A binder for this site has to satisfy two demands at once. The surface mixes acidic side chains with exposed aromatic and aliphatic ones, so a purely greasy binding surface leaves charges without partners, while a purely polar one wastes the nonpolar patches. The strands and loops also expose backbone groups that can hydrogen bond. The target is a bacterial DUF7716 domain-containing protein, and the binder is an antibody Fv. The structures here are modelled, and the verdict on each design comes from computed interface scores, not from measured affinities.

The target has this sequence: MKLRDVLLKSEELDENDVVFAMKPWSLETEAKVVSFAPGDFVPRFLQDDLFEYFLEAPLIADIRSQITDEGGDPEEVLRILLYYAENDAFLQR

The starting Fv, heavy chain then light chain, is: VH: EVKLVESGEGLVKPGGSLKLSCAASGFTFSDYGMSWVRQTPEKRLDWVAYISKPGDATYYADTVKGRFTISRDNARNTLYLQMSSLKSEDTAMYYCTRENRRGPIYVMDVWGTGTTVTVSS VL: DIVMTQSQKFMSTSVGDRVSVTCKASQNVHKRVAWYQQKSGQSPKVVIYSASYRYSGVPDRFTGSGSGTDFTLTISNVQSEDLAEYFCHQKHLGTSTFGGGTKLEIK

A model of the two together, with the target as the first chain:
Amino acid sequence: MKLRDVLLKSEELDENDVVFAMKPWSLETEAKVVSFAPGDFVPRFLQDDLFEYFLEAPLIADIRSQITDEGGDPEEVLRILLYYAENDAFLQR
Amino acid sequence: EVKLVESGEGLVKPGGSLKLSCAASGFTFSDYGMSWVRQTPEKRLDWVAYISKPGDATYYADTVKGRFTISRDNARNTLYLQMSSLKSEDTAMYYCTRENRRGPIYVMDVWGTGTTVTVSS
Amino acid sequence: DIVMTQSQKFMSTSVGDRVSVTCKASQNVHKRVAWYQQKSGQSPKVVIYSASYRYSGVPDRFTGSGSGTDFTLTISNVQSEDLAEYFCHQKHLGTSTFGGGTKLEIK
């Protein structure tokens, strides 16, 4: 599954879902969605060491909402999510 | 050994300016976001500013916005804080911190020893 | 800015006791909370990250809990070396804030 497709459908994610993606990160990289029970350890890498923690679903939803409220279009949201996962920050617009 | 060392301590009058530096060693500096955190004489910790890995995203606490500028030189492994229009409430120990955001970890996992800024008449 | 409130500024306890330090966020920060320990004359050190995970080398008597707005650091079987100030911290959506601190005194 492509990271772009996971993020475009991010409103369908459950609050316990975490997105993992293959480095180098781009919208076209492979991604997986894994659910974790409340209180579970969320690893940096899945067991095969190919998929690295990207963002958890509640954070994706918060970022999407904020950027959409500021007038950002869907493609801008996707690029901001990539930057945020990499840098723990919004790029200055 | 992973290490952060601040410098630029000073006694400055209100309205003055001061530039702090932080030298990083023992890790790949450009792989980490960085922050300045200050500790007041009352021992409160106040986050001051954050800069992203490449240096193109910055955030500031409201109390310093417009007066302080965070910057970094990745080629020299150095973080900076340019302070201007200093006020007495800016008096603090200033710490340089490394932020670790690889996977689910988002912590200031390395702190420097601090450098003192005193703003008084 | 998100405000982090530690309503207890001072706590006194005895070796062997259980103590809980609380922190309340002014808005939902999910689990993006850390706890820092600062001993006199030292820089702060992280003890708990992501609300509930112990940082490397932290004794298992330190536990963190909470999500959303209410967070707790619990120290069971308190030891004399746990004398310190404890700060909660959040970083959600780019900005970062610390609680006011809770100073733990050991009798």
């Amino acid at each position: 599954m492509k990271l772009r497709d996971v993020l475009l459908k991010s409103e369908e994610l459950d609050e316990n879902d975490v997105v993992f993606a293959m480095k180098p990160w781009s919208l076209e990289t492979e991604a997986k969605v894994v659910s974790f029970a409340p209180g579970d350890f969320v690893p940096r890498f899945l067991q095969d060491d190919l998929f690295e923690y990207f963002l958890e679903a509640p954070l994706i939803a918060d970022i999407r909402s904020q950027i959409t409220d500021e007038g950002g279009d869907p493609e801008e949201v996707l690029r901001i999510l990539l930057y945020y996962a990499e840098n723990d920050a919004f790029l200055q617009r | 050994e992973v290490k952060l060392v601040e410098s630029g301590e000073g006694l400055v009058k209100p309205g003055g300016s001061l530039k702090l530096s932080c030298a990083a060693s023992g890790f790949t500096f450009s792989d980490y976001g960085m922050s300045w955190v200050r500790q007041t004489p009352e021992k409160r910790l106040d986050w001051v500013a954050y800069i992203s890995k490449p240096g193109d995203a910055t955030y500031y606490a409201d109390t310093v916005k417009g007066r302080f500028t965070i910057s970094r030189d990745n080629a020299r492994n150095t973080l900076y804080l340019q302070m201007s229009s200093l006020k007495s409430e800016d008096t603090a120990m200033y710490y340089c911190t490394r932020e670790n955001r690889r996977g689910p970890i988002y912590v200031m996992d390395v702190w420097g020893t601090g450098t003192t800024v005193t703003v008084s008449s | 800015d998100i405000v982090m409130t530690q309503s207890q500024k001072f706590m006194s306890t005895s070796v062997g006791d259980r103590v809980s330090v609380t922190c309340k966020a002014s808005q939902n920060v999910h689990k993006r909370v850390a706890w820092y320990q600062q001993k006199s004359g030292q820089s702060p050190k992280v003890v708990i990250y992501s609300a509930s995970y112990r940082y490397s080398g932290v004794p298992d008597r330190f536990t963190g809990s909470g999500s959303g707005t209410d967070f707790t650091l619990t120290i069971s079987n308190v030891q004399s070396e746990d004398l310190a100030e404890y700060f909660c911290h959040q970083k959600h959506l780019g900005t970062s804030t610390f609680g006011g601190g809770t100073k733990l005194e050991i009798k």

Residues are numbered sequentially along each chain, and the prefixes H: and L: mark the binder's heavy and light chains; residues without a prefix belong to the target. In the starting model, CDR-H2 covers the end of a helix and the loop after it, from Tyr83 to Gln92, with H:Tyr50 and H:Tyr59 hydrogen bonding to target backbone and H:Lys53 pairing with Glu86. CDR-H3 reaches towards Val42 and Tyr53. The light chain sits over a second helix, around Pro58, Asp62 and Ile63, and L:Arg32 forms a salt bridge with Glu56. Each design below is compared with the template, the best design so far.

The first design carries the replacement H:E99D in CDR-H3. It is predicted to be neutral, and the template stays as it is. H:Glu99 places its negative charge near Asp88, an unfavorable pairing of like charges. The shorter H:Asp99 makes no steady contact with the target. Perhaps a mild repulsion is relieved, but no attraction replaces it.

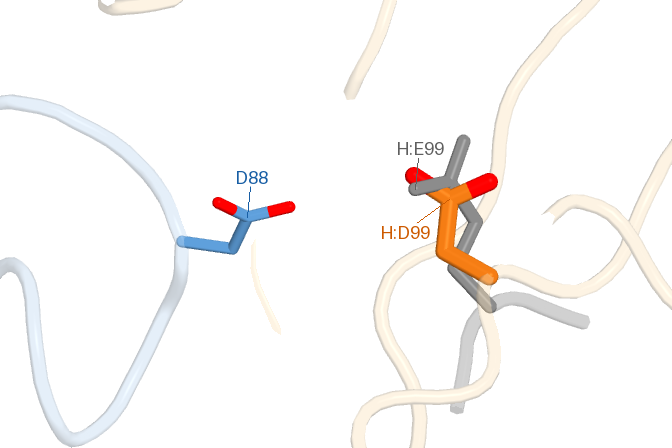
H:E99D beside Asp88 of the target, with the old side chain in gray, the new one in orange and target residues in blue. Dashes in these pictures mark polar contacts in a single prediction; a bond that most other predictions lack is treated as absent in the text.

The next design makes the replacement H:T58K in CDR-H2. This one is predicted to be harmless, though no improvement, so H:Thr58 remains in the template. The backbone of H:Thr58 hydrogen bonds to Gln92, and in the new model that bond is gone, while the lysine side chain finds no steady partner. The long, charged side chain probably stays in solvent, where it costs little and earns little.

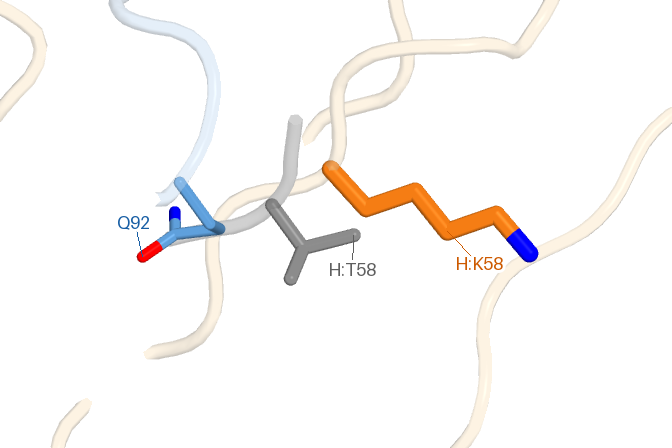
H:T58K in CDR-H2, shown with Gln92 of the target.

In CDR-H3, the following design introduces H:G103L. Predicted affinity increases, and H:Leu103 is carried forward. Glycine has no side chain and only grazes Arg44 and Tyr53; leucine packs against Val42 and Tyr53. Elsewhere, L:Leu93 gains packing on Leu59, although H:Tyr59 loses its packing on Phe90. The likely benefit is added nonpolar contact where there had been almost none.

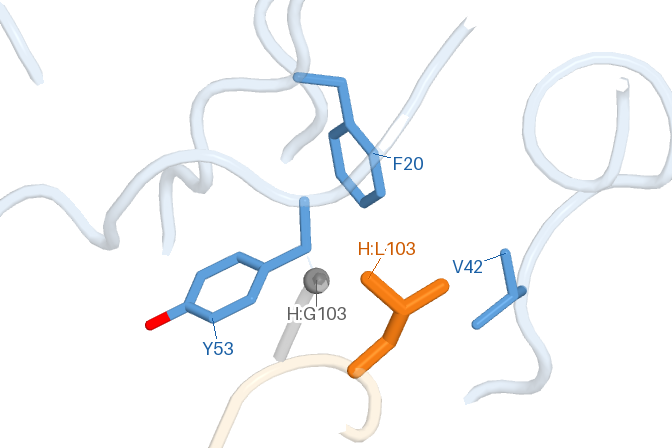
H:G103L near Phe20, Val42 and Tyr53 of the target, with the old binder laid onto the new pose.

On the light chain, the replacement L:H30R alters CDR-L1. It is predicted to weaken binding, and the template keeps L:His30. The histidine packs on Pro58 and hydrogen bonds to Asp62. Arginine keeps the packing and forms a salt bridge with Asp62, which looks like a gain on paper. The contacts do not explain the loss.

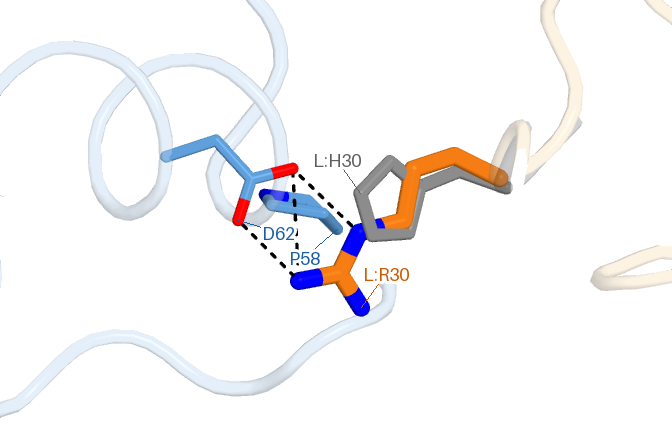
L:H30R in CDR-L1, shown with Pro58 and Asp62 of the target.

The double replacement H:P104T/L:Y53R changes CDR-H3 and CDR-L2 together. The pair is predicted to diminish binding and is not kept. H:Pro104 packs on Tyr53 and hydrogen bonds to it through its own backbone; H:Thr104 retains only the packing. L:Tyr53 has slight contact with Phe36, Ala37 and Asp40, whereas L:Arg53 hydrogen bonds to the backbone of Asp40. The lost CDR-H3 hydrogen bond may matter, but the two changes cannot be separated.

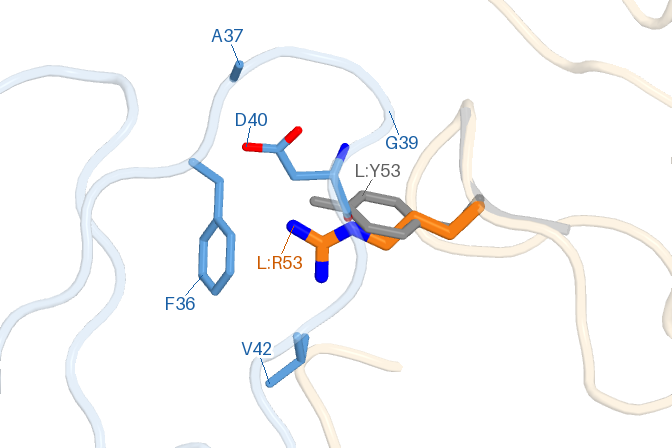
L:Y53R in CDR-L2, surrounded by Phe36, Ala37, Gly39, Asp40 and Val42 of the target.

Another design replaces a CDR-H2 aromatic through H:Y59H. Predicted affinity decreases, so the tyrosine stays. H:Tyr59 packs on Ala89 and hydrogen bonds to the backbone of Phe90. Histidine preserves both contacts and even packs on Phe90, so the contact list offers no reason for the drop.

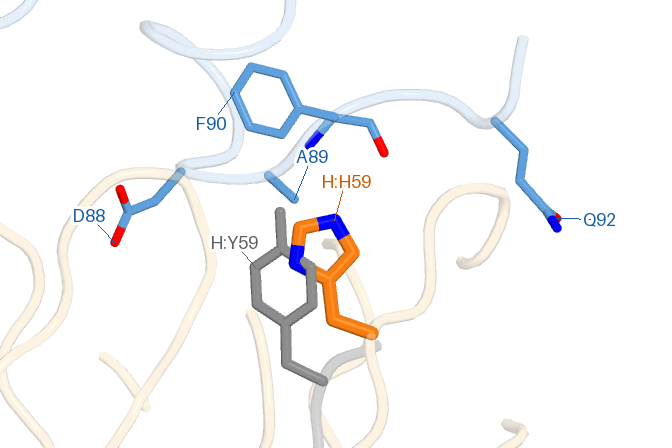
H:Y59H in CDR-H2, with Asp88, Ala89, Phe90 and Gln92 of the target.

Two larger aromatics come in with H:Y59W/L:L93F, in CDR-H2 and CDR-L3. The combination is predicted to be strongly deleterious, and the template is unchanged. H:Trp59 packs on Phe90 but loses the hydrogen bond to its backbone and the packing on Ala89. L:Leu93 packs on Leu59, Ile63, Tyr84 and Phe90; L:Phe93 gives up Tyr84 and spreads onto Asp62 and Gln66. Meanwhile H:Lys53 loses its salt bridge with Glu86. The added bulk may disturb neighboring contacts, but which replacement does the harm remains open.

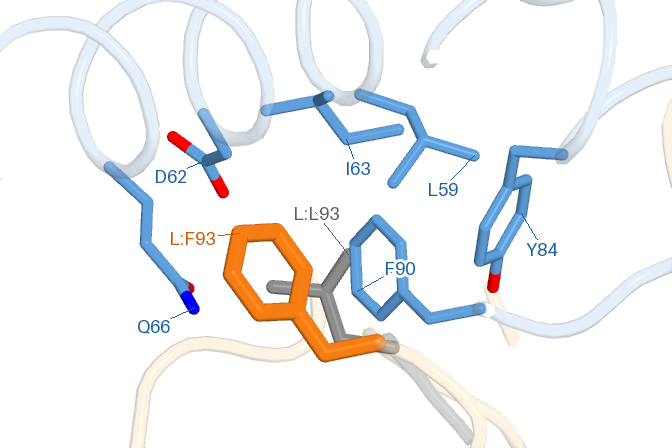
L:L93F in CDR-L3, with Leu59, Asp62, Ile63, Gln66, Tyr84 and Phe90 of the target.

The replacement H:R101L tests a single position in CDR-H3. It is predicted to weaken binding severely, and H:Arg101 is retained. The arginine side chain hydrogen bonds to the backbone of Tyr53, Phe54 and Ala85, and packs on Tyr53 and Ala85. Leucine instead packs on Asn87 and Asp88. Being nonpolar, it cannot replace those hydrogen bonds, which is the probable cause.

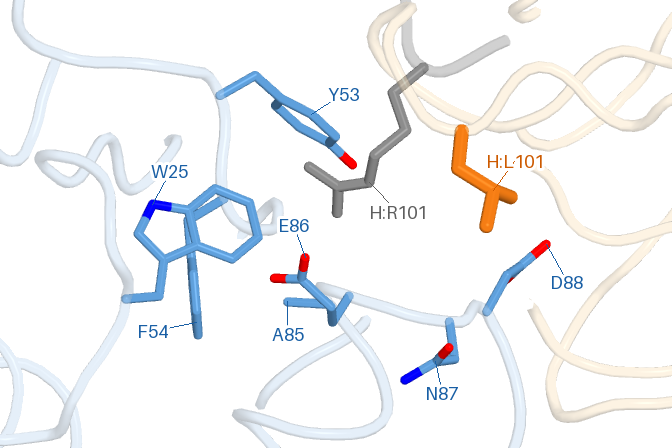
H:R101L in CDR-H3, among Trp25, Tyr53, Phe54, Ala85, Glu86, Asn87 and Asp88 of the target.

With H:Y50L/H:R101K, both CDR-H2 and CDR-H3 change. This pair is predicted to be very harmful, and neither replacement is kept. H:Tyr50 hydrogen bonds to the backbone of Asn87 and packs on Asp88, while H:Leu50 has only slight contact with Asp88 and Ala89. H:Lys101 keeps hydrogen bonds to the backbone of Phe54 and Ala85, loses the one to Tyr53, and packs on Trp25. Fewer polar contacts at both positions fit the outcome, without showing which weighs more.

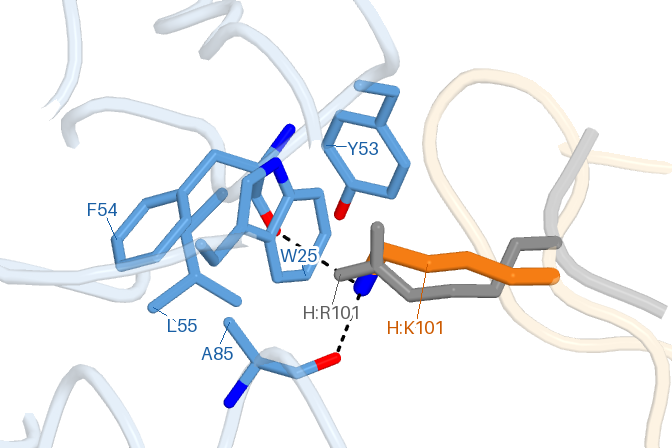
H:R101K in CDR-H3, with Trp25, Tyr53, Phe54, Leu55 and Ala85 of the target.

In CDR-L3, the replacement L:H92F puts a phenyl ring in place of an imidazole. Binding is predicted to diminish, and L:His92 stays. The histidine packs on Asp62 and hydrogen bonds to it. Phenylalanine packs on Leu59 and Asp62 but cannot form that hydrogen bond. L:Arg32 and L:Lys91 also lose salt bridges with Asp88, although H:Arg101 gains one. A nonpolar ring is probably a poor partner for an acid.

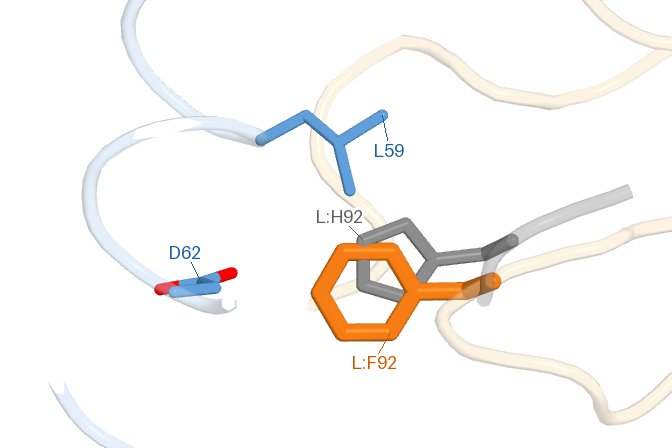
L:H92F in CDR-L3, shown with Leu59 and Asp62 of the target.

The same light-chain change returns with a partner in H:P104F/L:H92F. Predicted affinity decreases greatly, so the template again stands. H:Phe104 packs on Val18, Val42 and Tyr53, more nonpolar surface than proline covers, but the backbone hydrogen bond to Tyr53 disappears. L:Phe92 packs only on Leu59 and again lacks the hydrogen bond to Asp62. That loss probably contributes, since L:H92F is unfavorable alone; the share due to H:P104F is unknown.

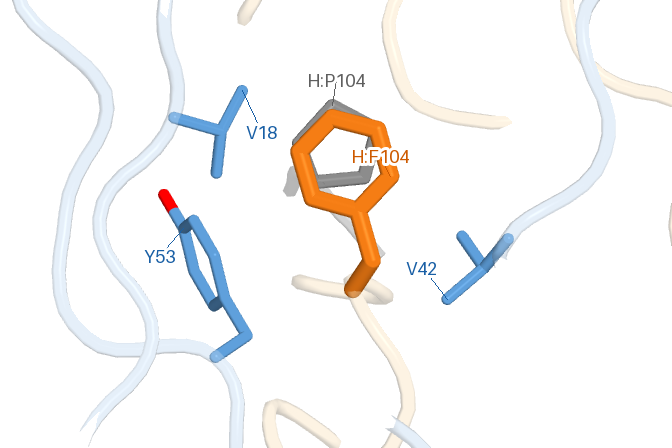
H:P104F in CDR-H3, with Val18, Val42 and Tyr53 of the target.

Next comes H:R101Y/L:Y53R, spanning CDR-H3 and CDR-L2. The pair is predicted to be markedly deleterious, and it is set aside. H:Tyr101 packs on Glu86, Asn87 and Asp88, but the three hydrogen bonds made by H:Arg101 are gone. L:Arg53 hydrogen bonds to the backbone of Asp40, and H:Arg102 gains a salt bridge with Glu52. These gains evidently do not compensate; losing the H:Arg101 contacts is a plausible cause, though not an isolated one.

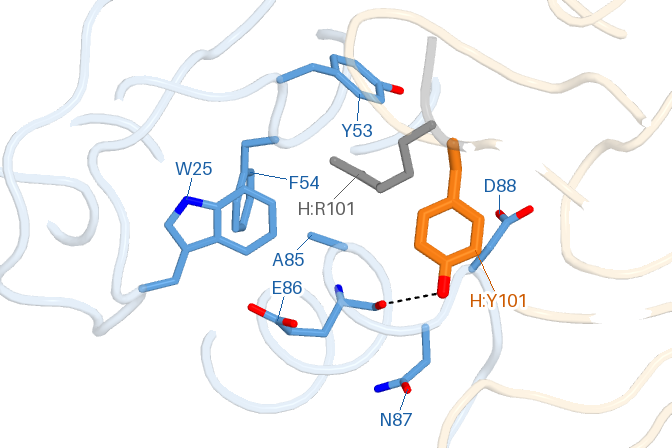
H:R101Y in CDR-H3, with Trp25, Tyr53, Phe54, Ala85, Glu86, Asn87 and Asp88 of the target.

The replacement H:S52I enlarges a small polar side chain in CDR-H2. It is predicted to strengthen binding, and H:Ile52 joins H:Leu103 in the template. Both serine and isoleucine pack on Asn87. The new model loses some polar contacts nearby, including the hydrogen bond from H:Asp56 to Tyr83, while H:Tyr59 gains packing on Gln92 and L:Leu93 on Asp62. The larger nonpolar side chain may simply fill more space.

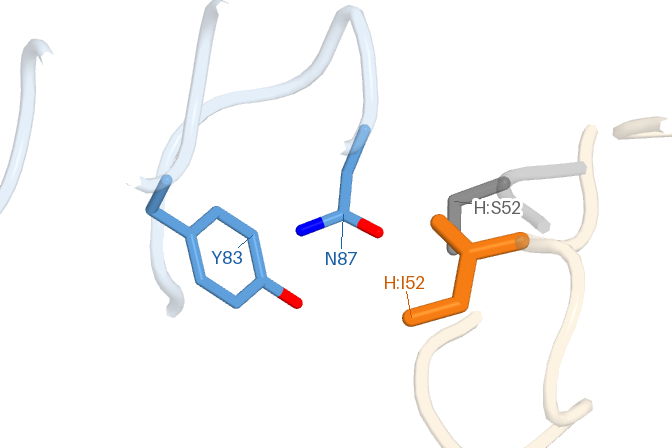
H:S52I in CDR-H2, shown with Tyr83 and Asn87 of the target.

CDR-L1 changes again with L:H30M. The replacement is predicted to be severely harmful, and L:His30 remains. Methionine packs on Pro58 and Asp62 but loses the hydrogen bond to Asp62, and the backbone hydrogen bonds from L:Leu93 and L:Gly94 to Tyr84 vanish too. An uncharged, nonpolar side chain probably serves this acid badly.

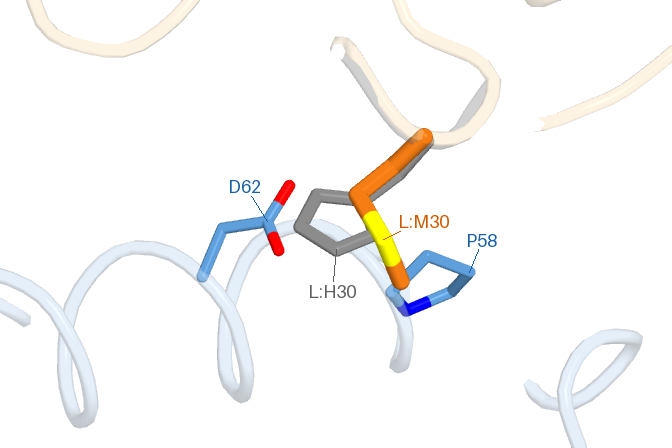
L:H30M near Pro58 and Asp62 of the target, with the old binder laid onto the new pose.

The design after that combines H:V107A/L:H30R, in CDR-H3 and CDR-L1. Together they are predicted to boost binding, and both enter the template. Position H:107 has no steady target contact before or after. L:Arg30 keeps its packing on Pro58 and exchanges a hydrogen bond to Asp62 for a salt bridge. H:Lys53 regains its hydrogen bond to the backbone of Glu86, and H:Tyr50 packs on Ala89. Since L:H30R looked unfavorable in the earlier template, the benefit may depend on H:Ala107, on H:Ile52 or on both.

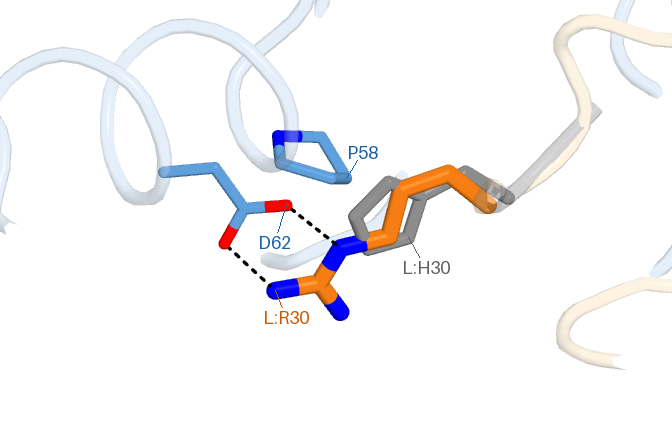
L:H30R, made together with H:V107A, beside Pro58 and Asp62 of the target.

This is the best design overall, with a predicted interface far better than that of the start. It carries H:S52I/H:G103L/H:V107A/L:H30R: VH: EVKLVESGEGLVKPGGSLKLSCAASGFTFSDYGMSWVRQTPEKRLDWVAYIIKPGDATYYADTVKGRFTISRDNARNTLYLQMSSLKSEDTAMYYCTRENRRLPIYAMDVWGTGTTVTVSS VL: DIVMTQSQKFMSTSVGDRVSVTCKASQNVRKRVAWYQQKSGQSPKVVIYSASYRYSGVPDRFTGSGSGTDFTLTISNVQSEDLAEYFCHQKHLGTSTFGGGTKLEIK

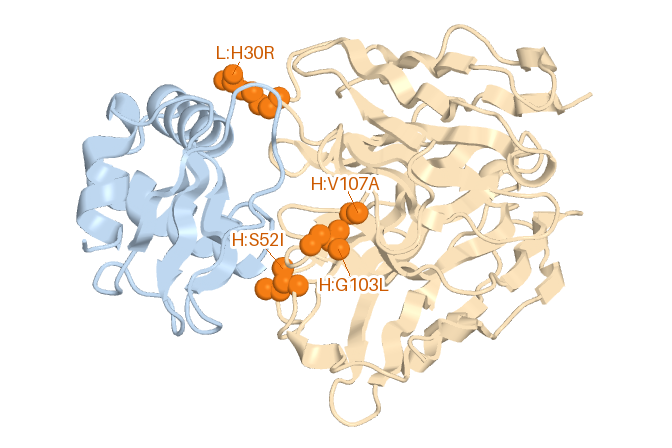
The whole complex, with the target in pale blue, the binder in pale orange and the side chains changed by H:S52I/H:G103L/H:V107A/L:H30R as orange spheres.

What the predictions favor is a binder that matches the site's mixed character. At H:101 they favor arginine, which in the best model hydrogen bonds to the backbone of Tyr53, Phe54 and Ala85 and pairs with Asp88. Leucine alone is very costly there, and lysine and tyrosine fail in company with other changes. H:59 favors tyrosine over histidine; tryptophan also fares badly, but only in a pair.

Facing Asp62, the light chain needs polar or positively charged side chains. L:92 favors histidine over phenylalanine. At L:30, methionine is to be avoided, while arginine depends on its context: unfavorable at first, favorable later alongside H:V107A. Nonpolar bulk helps in chosen places, namely isoleucine at H:52 and leucine at H:103. H:58 and H:99 tolerate the replacements tried.

Evidence is weaker at H:50, H:104, L:53 and L:93, where every replacement tried comes with another and none is favored. Keeping tyrosine, proline, tyrosine and leucine there is the cautious choice. The broader lesson is to avoid trading a hydrogen bond or a charge pair for greasy contact, and to remember that a new salt bridge does not by itself guarantee a better prediction.